The starting design is a nanobody (VHH) set against an alphaproteobacterial protein containing a dihydroneopterin aldolase/epimerase domain. All structures and binding changes described here are computational predictions rather than experimental observations. Residues are numbered sequentially along each chain, not by an antibody scheme.

Target sequence: MQPLARPLPHPLPDAQPRDAGQVVLVVRDLVVTTLIGIYDYEYVKPQRLRLNLELALTADTDRPWTHADLVATASQIVTEGHTNLLECLAERLATALLSDGRAAMALIRLEKLDAFAECEAVGVEIVRAA

Starting nanobody: QVQLQESGGGLVQAGGSLRLSCATSTHLSSFRAVAWFRQAPGKEREFVAVLALRDGITDYANSVKNRFTISRDNAKNTVYLQMNSLKPEDTAVYYCAALPRGPGPGYTYKDMNWGQGTQVTVSS

Predicted starting complex, target first:
Amino acid sequence: MQPLARPLPHPLPDAQPRDAGQVVLVVRDLVVTTLIGIYDYEYVKPQRLRLNLELALTADTDRPWTHADLVATASQIVTEGHTNLLECLAERLATALLSDGRAAMALIRLEKLDAFAECEAVGVEIVRAA
Amino acid sequence: QVQLQESGGGLVQAGGSLRLSCATSTHLSSFRAVAWFRQAPGKEREFVAVLALRDGITDYANSVKNRFTISRDNAKNTVYLQMNSLKPEDTAVYYCAALPRGPGPGYTYKDMNWGQGTQVTVSS
């Protein structure tokens, strides 16, 4: 009676993929302006970047992440200067958010909002563990 | 040291036109891009228009699209900003900035050379 496969749906918030009991801080649709891309004009023209972040916190830290700290840190990193590739920027964010042991995992989605008239956005998404 | 000098600013009535010039001390081919920025009193400097010199791509801030045109004259080492249908909201000091092609991979927006600016005032 062994069913072979099939799917499911899981859009449920917290279908529990990040281990029971773990607090996840969430930032949705943070829009900042930054220099991103490889074309010469992109080195000078600011473009809108949308961030979606989930940060799974380590239990019992002296000074846990807060939403304010997460927003400020992410905004600072993505607006520091020009970055060629979104995936490189996502890796820098992940490294910064995970480096001090206060978080165990990060989900980072970065989207360019002005890249194509046909699309609302194009981007990358990564998941990293500390 | 690359030097940039803006000219062509002044006082103009709403609906009018001005042409700004940005003369550079070196060939335009030495730049990755030349851009115009502007700063109104009490506001941060904002992007207006860019011309990428290798591929000729131009782009504009939404607030000036279809009213402003960036162009160049290579023989004069000059980049222009034609500003039509001017509005009081366009009142600002306009700055030319040029991003040089660097000798290495690290030349980015932080390496731009800036002019001293030219005032544009649009009266109603």

The nanobody sits on a short helical stretch of the target and its neighboring loops. Binder residues Phe37, Phe47, Val50, Leu99 and Met112 surround target Val44, while binder Val50 and Ile57 lie against target Tyr41. Salt bridges join binder Arg32 to target Asp40 and binder Asp59 to target Lys45, and CDR3 reaches target Leu35, Glu80 and Gly81. All mutations are in the binder, and each design is compared with the parent sequence, the best one so far.

## Design 1

Both p.Val50Met and p.Asp59Tyr fall in CDR2, where Val50 contacts target Tyr41 and Val44, and Asp59 pairs with target Lys45. Together they are predicted to destabilize the complex strongly, and no reliable binding mode emerges. Crowding by the longer methionine, loss of the salt bridge, or both could be responsible.

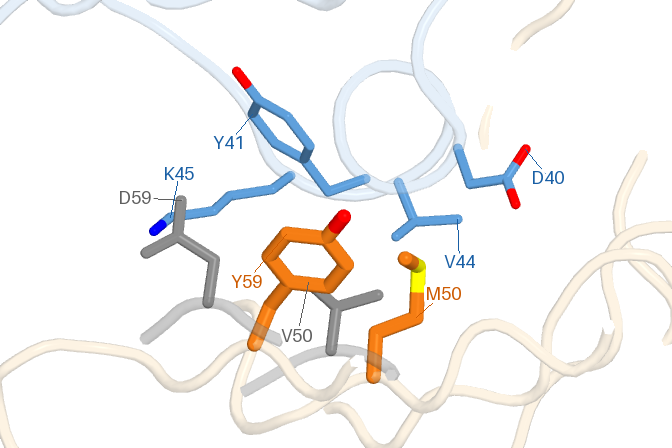
Close-up of p.Val50Met and p.Asp59Tyr, with old side chains in gray, new ones in orange, and target Asp40, Tyr41, Val44 and Lys45 in blue. The close-ups each come from a single predicted structure, whose polar contacts are dashed; the text goes by what most predictions agree on, which may be fewer bonds.

## Design 2

The mutations p.Ser30Asp in CDR1 and p.Asp111Ser in CDR3 replace residues that have no consistent contact with the target. The pair is predicted to destabilize the complex. The nanobody's placement becomes uncertain, which the contacts do not explain.

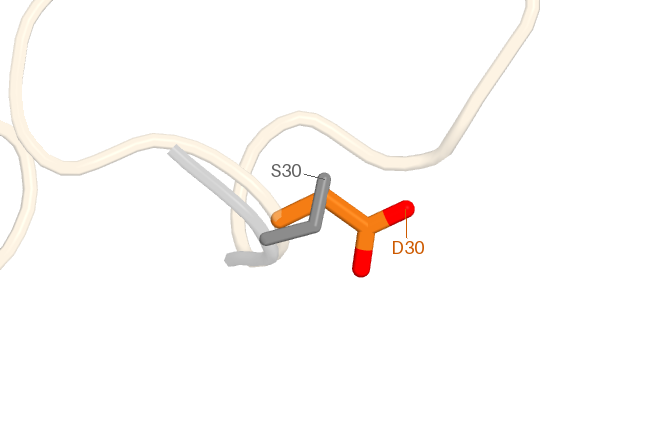
Close-up of p.Ser30Asp, with no target residue near enough to be drawn.

## Design 3

This design combines p.Leu99Phe and p.Tyr109Arg in CDR3. Leu99 rests on target Tyr43 and Val44, and Tyr109 on target Leu35 and Gly81. Destabilization is predicted, with no dependable geometry. Extra bulk at 99 or a charge near target Leu35 may disturb these largely nonpolar contacts.

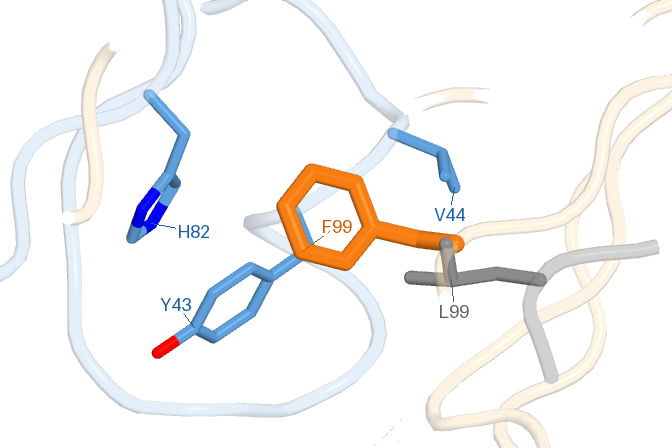
Close-up of p.Leu99Phe with target Tyr43, Val44 and His82.

## Design 4

Here p.Leu99Phe alone replaces the leucine lying against target Tyr43 and Val44. It is predicted to destabilize the complex severely, again leaving the binding mode unresolved. The rigid ring probably fits poorly where leucine sits, although the contacts do not show why adding p.Tyr109Arg softens the penalty.

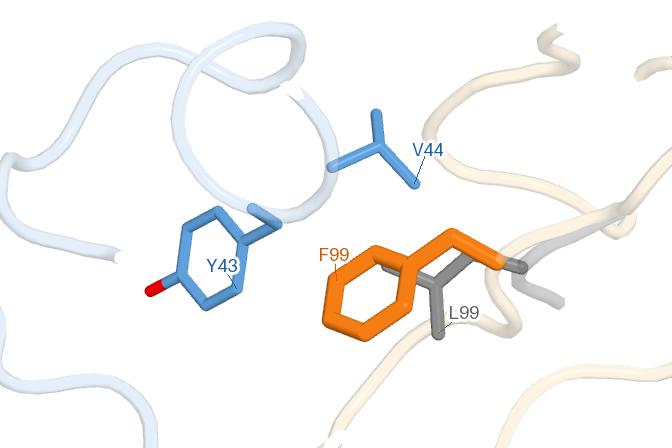
Close-up of p.Leu99Phe with target Tyr43 and Val44.

## Design 5

In CDR2, p.Val50Gln changes the valine on target Tyr41 and Val44, and p.Arg54Asn changes a residue that only grazes target Asp40. The prediction is a large destabilization, without a credible docked structure. Glutamine is longer and more polar than this nonpolar spot seems to allow, and losing a positive charge near Asp40 may also matter.

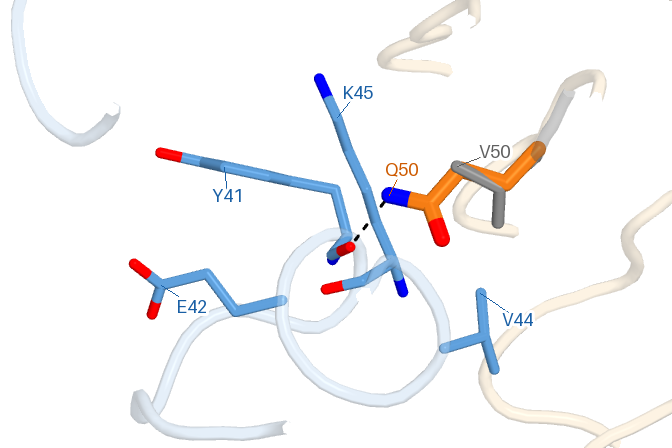
Close-up of p.Val50Gln with target Tyr41, Glu42, Val44 and Lys45.

## Design 6

The mutation p.Ser30Asp, at a CDR1 position with no lasting target contact, is paired with p.Met112Leu, at a CDR3 position touching target Val44. The combination is predicted to stabilize the complex and becomes the parent sequence.

Asp30 makes no regular contact, and Leu112 stays on Val44. Binder Pro103 now meets target Tyr43, binder Tyr107 forms a backbone-to-backbone hydrogen bond with target His82, and binder Tyr109 reaches Val44 as binder Phe37 and Leu99 leave it. The less flexible leucine may help seat CDR3, but neither mutation's contribution is isolated.

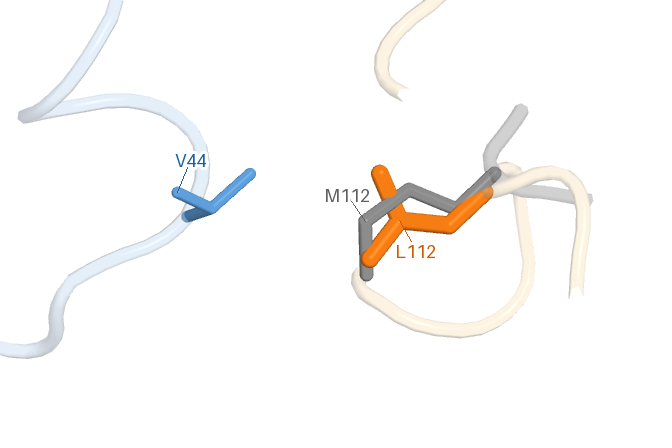
Close-up of p.Met112Leu with target Val44.

## Design 7

This design carries p.Arg32His in CDR1 and p.Val50Tyr in CDR2. Arg32 pairs with target Asp40 and leans on target Tyr43, while Val50 contacts target Tyr41 and Val44. The complex is predicted to be greatly destabilized, and no clear binding mode remains. A short, mostly neutral histidine is unlikely to keep the salt bridge, and tyrosine, like methionine and glutamine, may be too large for position 50.

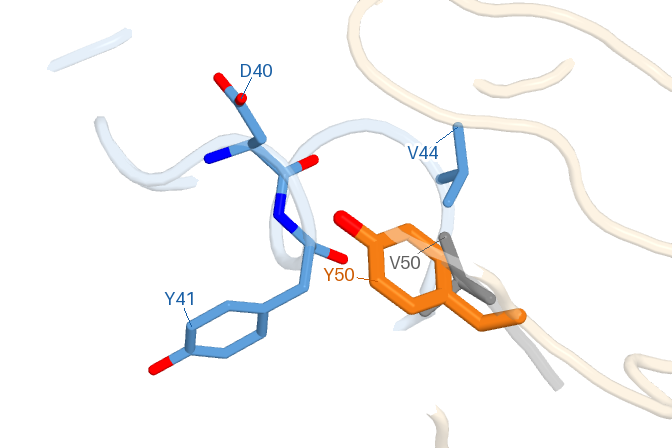
Close-up of p.Val50Tyr with target Asp40, Tyr41 and Val44.

## Design 8

Within CDR3, p.Leu99Ser shortens a side chain on target Tyr43, and p.Thr108Val alters one at the fringe of target Glu80 and Gly81. These mutations are predicted to destabilize the complex.

Ser99 still touches Tyr43 and Val108 meets Glu80, but the nanobody shifts. Among the new contacts is a salt bridge from binder Arg101 to target Asp40, while binder Phe47, Pro103 and Tyr109 lose target Val44, Tyr43 and Leu35, respectively. The lost nonpolar packing apparently outweighs the gains.

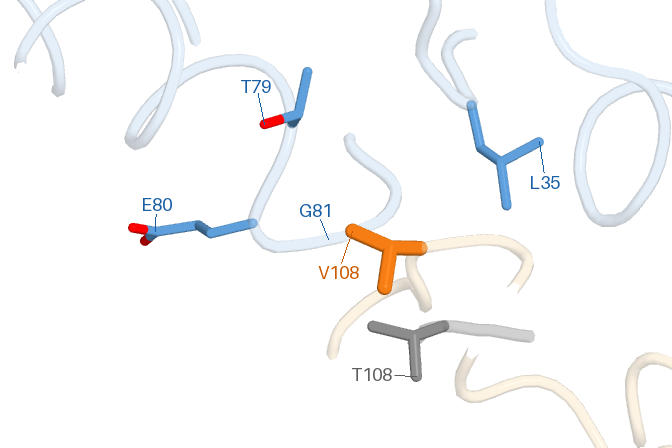
Close-up of p.Thr108Val with target Leu35, Thr79, Glu80 and Gly81.

## Design 9

The CDR3 mutations p.Leu99Asp and p.Tyr109Pro replace the leucine on target Tyr43 and the tyrosine on target Leu35 and Val44. The model predicts a destabilized complex.

Asp99 only brushes Tyr43 and Val44, and Pro109 keeps just Leu35. Binder Phe47 and Val50 also come off Val44, although binder Ala33 reaches it, and binder Asp55 approaches the like-charged target Asp40. Thinner nonpolar cover and charge repulsion are plausible causes.

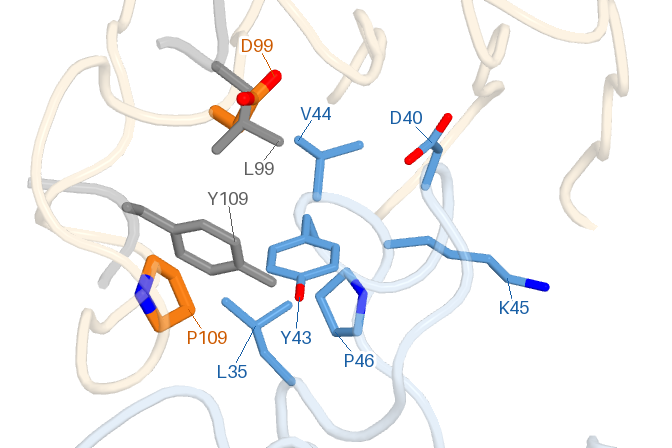
Close-up of p.Tyr109Pro and p.Leu99Asp with target Leu35, Asp40, Tyr43, Val44, Lys45 and Pro46.

## Design 10

Here p.Tyr107Gly accompanies p.Tyr109Arg in CDR3. Tyr107 contacts target Tyr43 and His82, bonding to the latter through its backbone, and Tyr109 covers target Leu35 and Val44. The pair is predicted to destabilize the complex.

Both new residues make only marginal contact, the His82 hydrogen bond disappears, and binder Pro103 leaves Tyr43. Glycine may loosen the loop, and arginine seems a poor partner for aliphatic side chains.

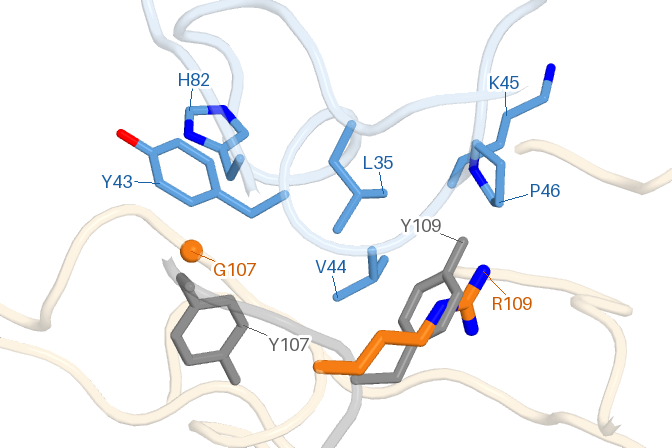
Close-up of p.Tyr109Arg and p.Tyr107Gly with target Leu35, Tyr43, Val44, Lys45, Pro46 and His82.

## Design 11

In CDR1, p.Arg32Met replaces the arginine engaging target Asp40 and Tyr43, while in CDR2 p.Ala52Lys enlarges a residue at the edge of target Asp40 and Tyr41. Strong destabilization is predicted, and the nanobody cannot be placed reliably. Methionine cannot form the salt bridge, and lysine may lack room despite its complementary charge.

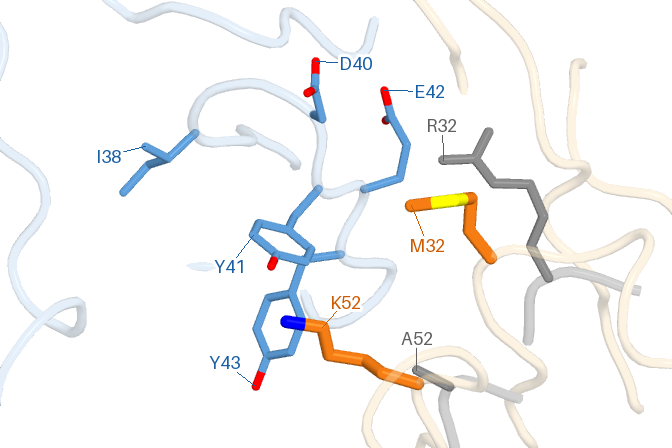
Close-up of p.Arg32Met and p.Ala52Lys with target Ile38, Asp40, Tyr41, Glu42 and Tyr43.

## Design 12

This design introduces p.Pro100Gly and p.Tyr109Leu into CDR3. Pro100 has no persistent target contact, whereas Tyr109 lies on target Leu35 and Val44. The change is predicted to stabilize the complex, and both mutations enter the parent sequence.

Gly100 remains clear of the target, and Leu109 retains both partners. Leucine may match this aliphatic patch better, or glycine may let the loop relax; the contacts cannot tell which.

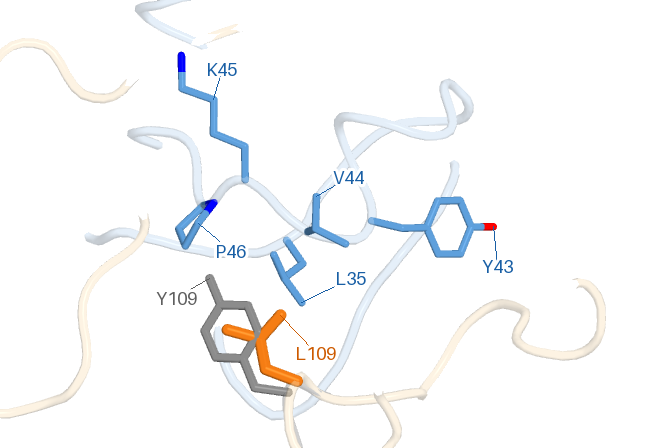
Close-up of p.Tyr109Leu with target Leu35, Tyr43, Val44, Lys45 and Pro46.

## Design 13

The mutation p.Tyr107Thr removes a CDR3 ring that now touches target Leu35, Tyr43 and His82. Tyr107 also hydrogen-bonds to the backbones of Tyr43 and His82. Predicted stability is essentially unchanged, so the parent sequence stays.

Thr107 keeps the Tyr43 packing and the His82 backbone bond, while binder Phe47 loses target Val44. The ring therefore appears dispensable.

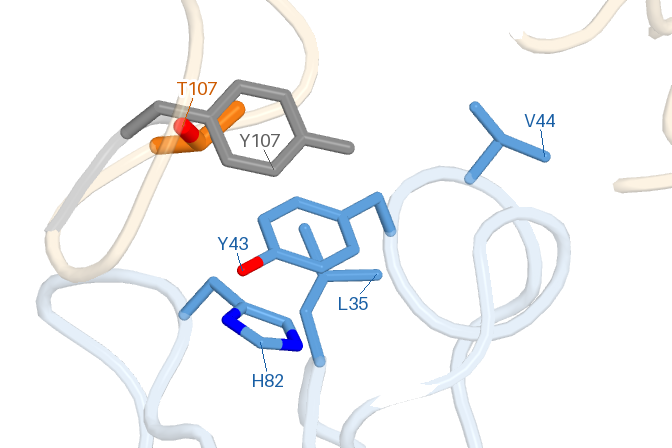
Close-up of p.Tyr107Thr with target Leu35, Tyr43, Val44 and His82.

## Design 14

In CDR2, p.Asp55Ile affects a residue without regular target contact, and in CDR3 p.Leu112Gln replaces the leucine on target Val44. Together they are predicted to destabilize the complex sharply, leaving no trustworthy arrangement. A polar amide probably suits Val44 less than methionine or leucine does, though an effect of Ile55 cannot be excluded.

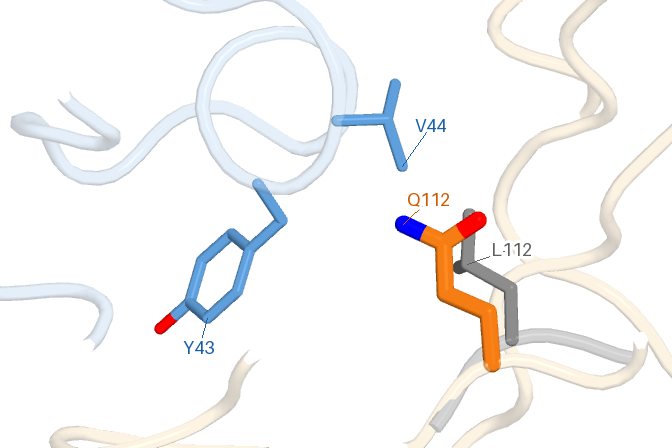
Close-up of p.Leu112Gln with target Tyr43 and Val44.

## Design 15

The single mutation p.Tyr107Ser replaces the CDR3 tyrosine that contacts target Leu35, Tyr43 and His82. It is predicted to stabilize the complex and is carried into the parent sequence.

Ser107 retains only the backbone hydrogen bond with His82. Binder Leu99 gains target Asp40, and binder Phe47 leaves target Val44. A small side chain may let the loop settle while preserving the bond absent from the glycine design, but the contacts do not clearly explain serine's advantage over threonine.

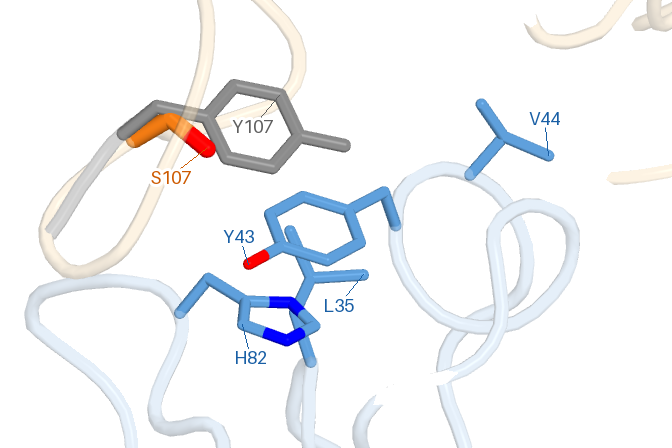
Close-up of p.Tyr107Ser with target Leu35, Tyr43, Val44 and His82.

## Design 16

In CDR2, p.Asp59Leu replaces the partner of target Lys45, and in CDR3 p.Pro103Asp changes a residue that skims target Tyr43. The complex is predicted to be heavily destabilized.

Leu59 lies against target Tyr41 and Lys45 but cannot form the salt bridge, and Asp103 has no consistent contact. Added packing seems not to replace the charge pair, although losing the proline may also unsettle CDR3.

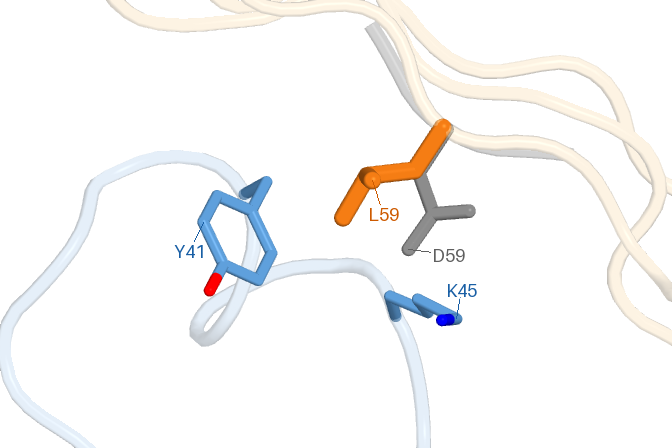
Close-up of p.Asp59Leu with target Tyr41 and Lys45.

## The resulting nanobody

Design 15 is the best overall, carrying p.Ser30Asp, p.Pro100Gly, p.Tyr107Ser, p.Tyr109Leu and p.Met112Leu. It is predicted to form a much more stable complex than the starting design, with a confidently modelled interface.

Final sequence: QVQLQESGGGLVQAGGSLRLSCATSTHLSDFRAVAWFRQAPGKEREFVAVLALRDGITDYANSVKNRFTISRDNAKNTVYLQMNSLKPEDTAVYYCAALGRGPGPGSTLKDLNWGQGTQVTVSS

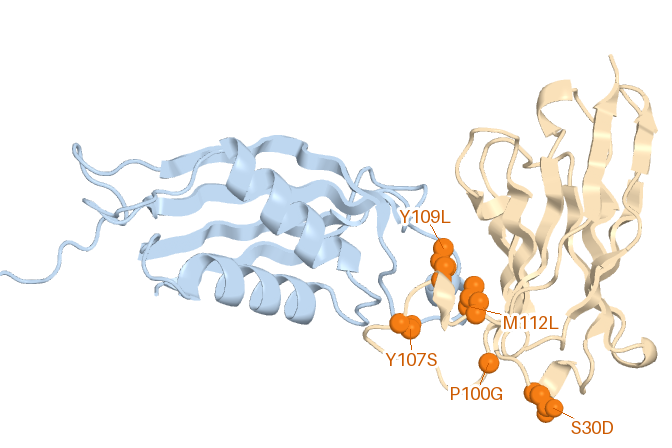
The whole final complex, with the target in pale blue, the binder in pale orange, and side chains that differ from the start as orange spheres.

## What the target wants

The predictions favor aliphatic side chains around target Val44, supplied by binder Ala35, Val50, Leu109 and Leu112. Binder Leu109 also covers target Leu35, binder Val50 and Ile57 cover target Tyr41, and binder Leu99 lies on target Asp40 and Tyr43. Complementary charges flank this patch, with binder Arg32 and Arg54 pairing with target Asp40, and binder Asp59 with target Lys45. At target His82, the favored contact is backbone hydrogen bonding from binder Gly106 and Ser107, with serine preferred to tyrosine or threonine at 107.

The predictions disfavor phenylalanine at binder position 99. Less certainly, because these mutations come in pairs, they also disfavor larger side chains at 50, polar ones at 99 or 112, arginine or proline at 109, and removal of the charges at 32 or 59.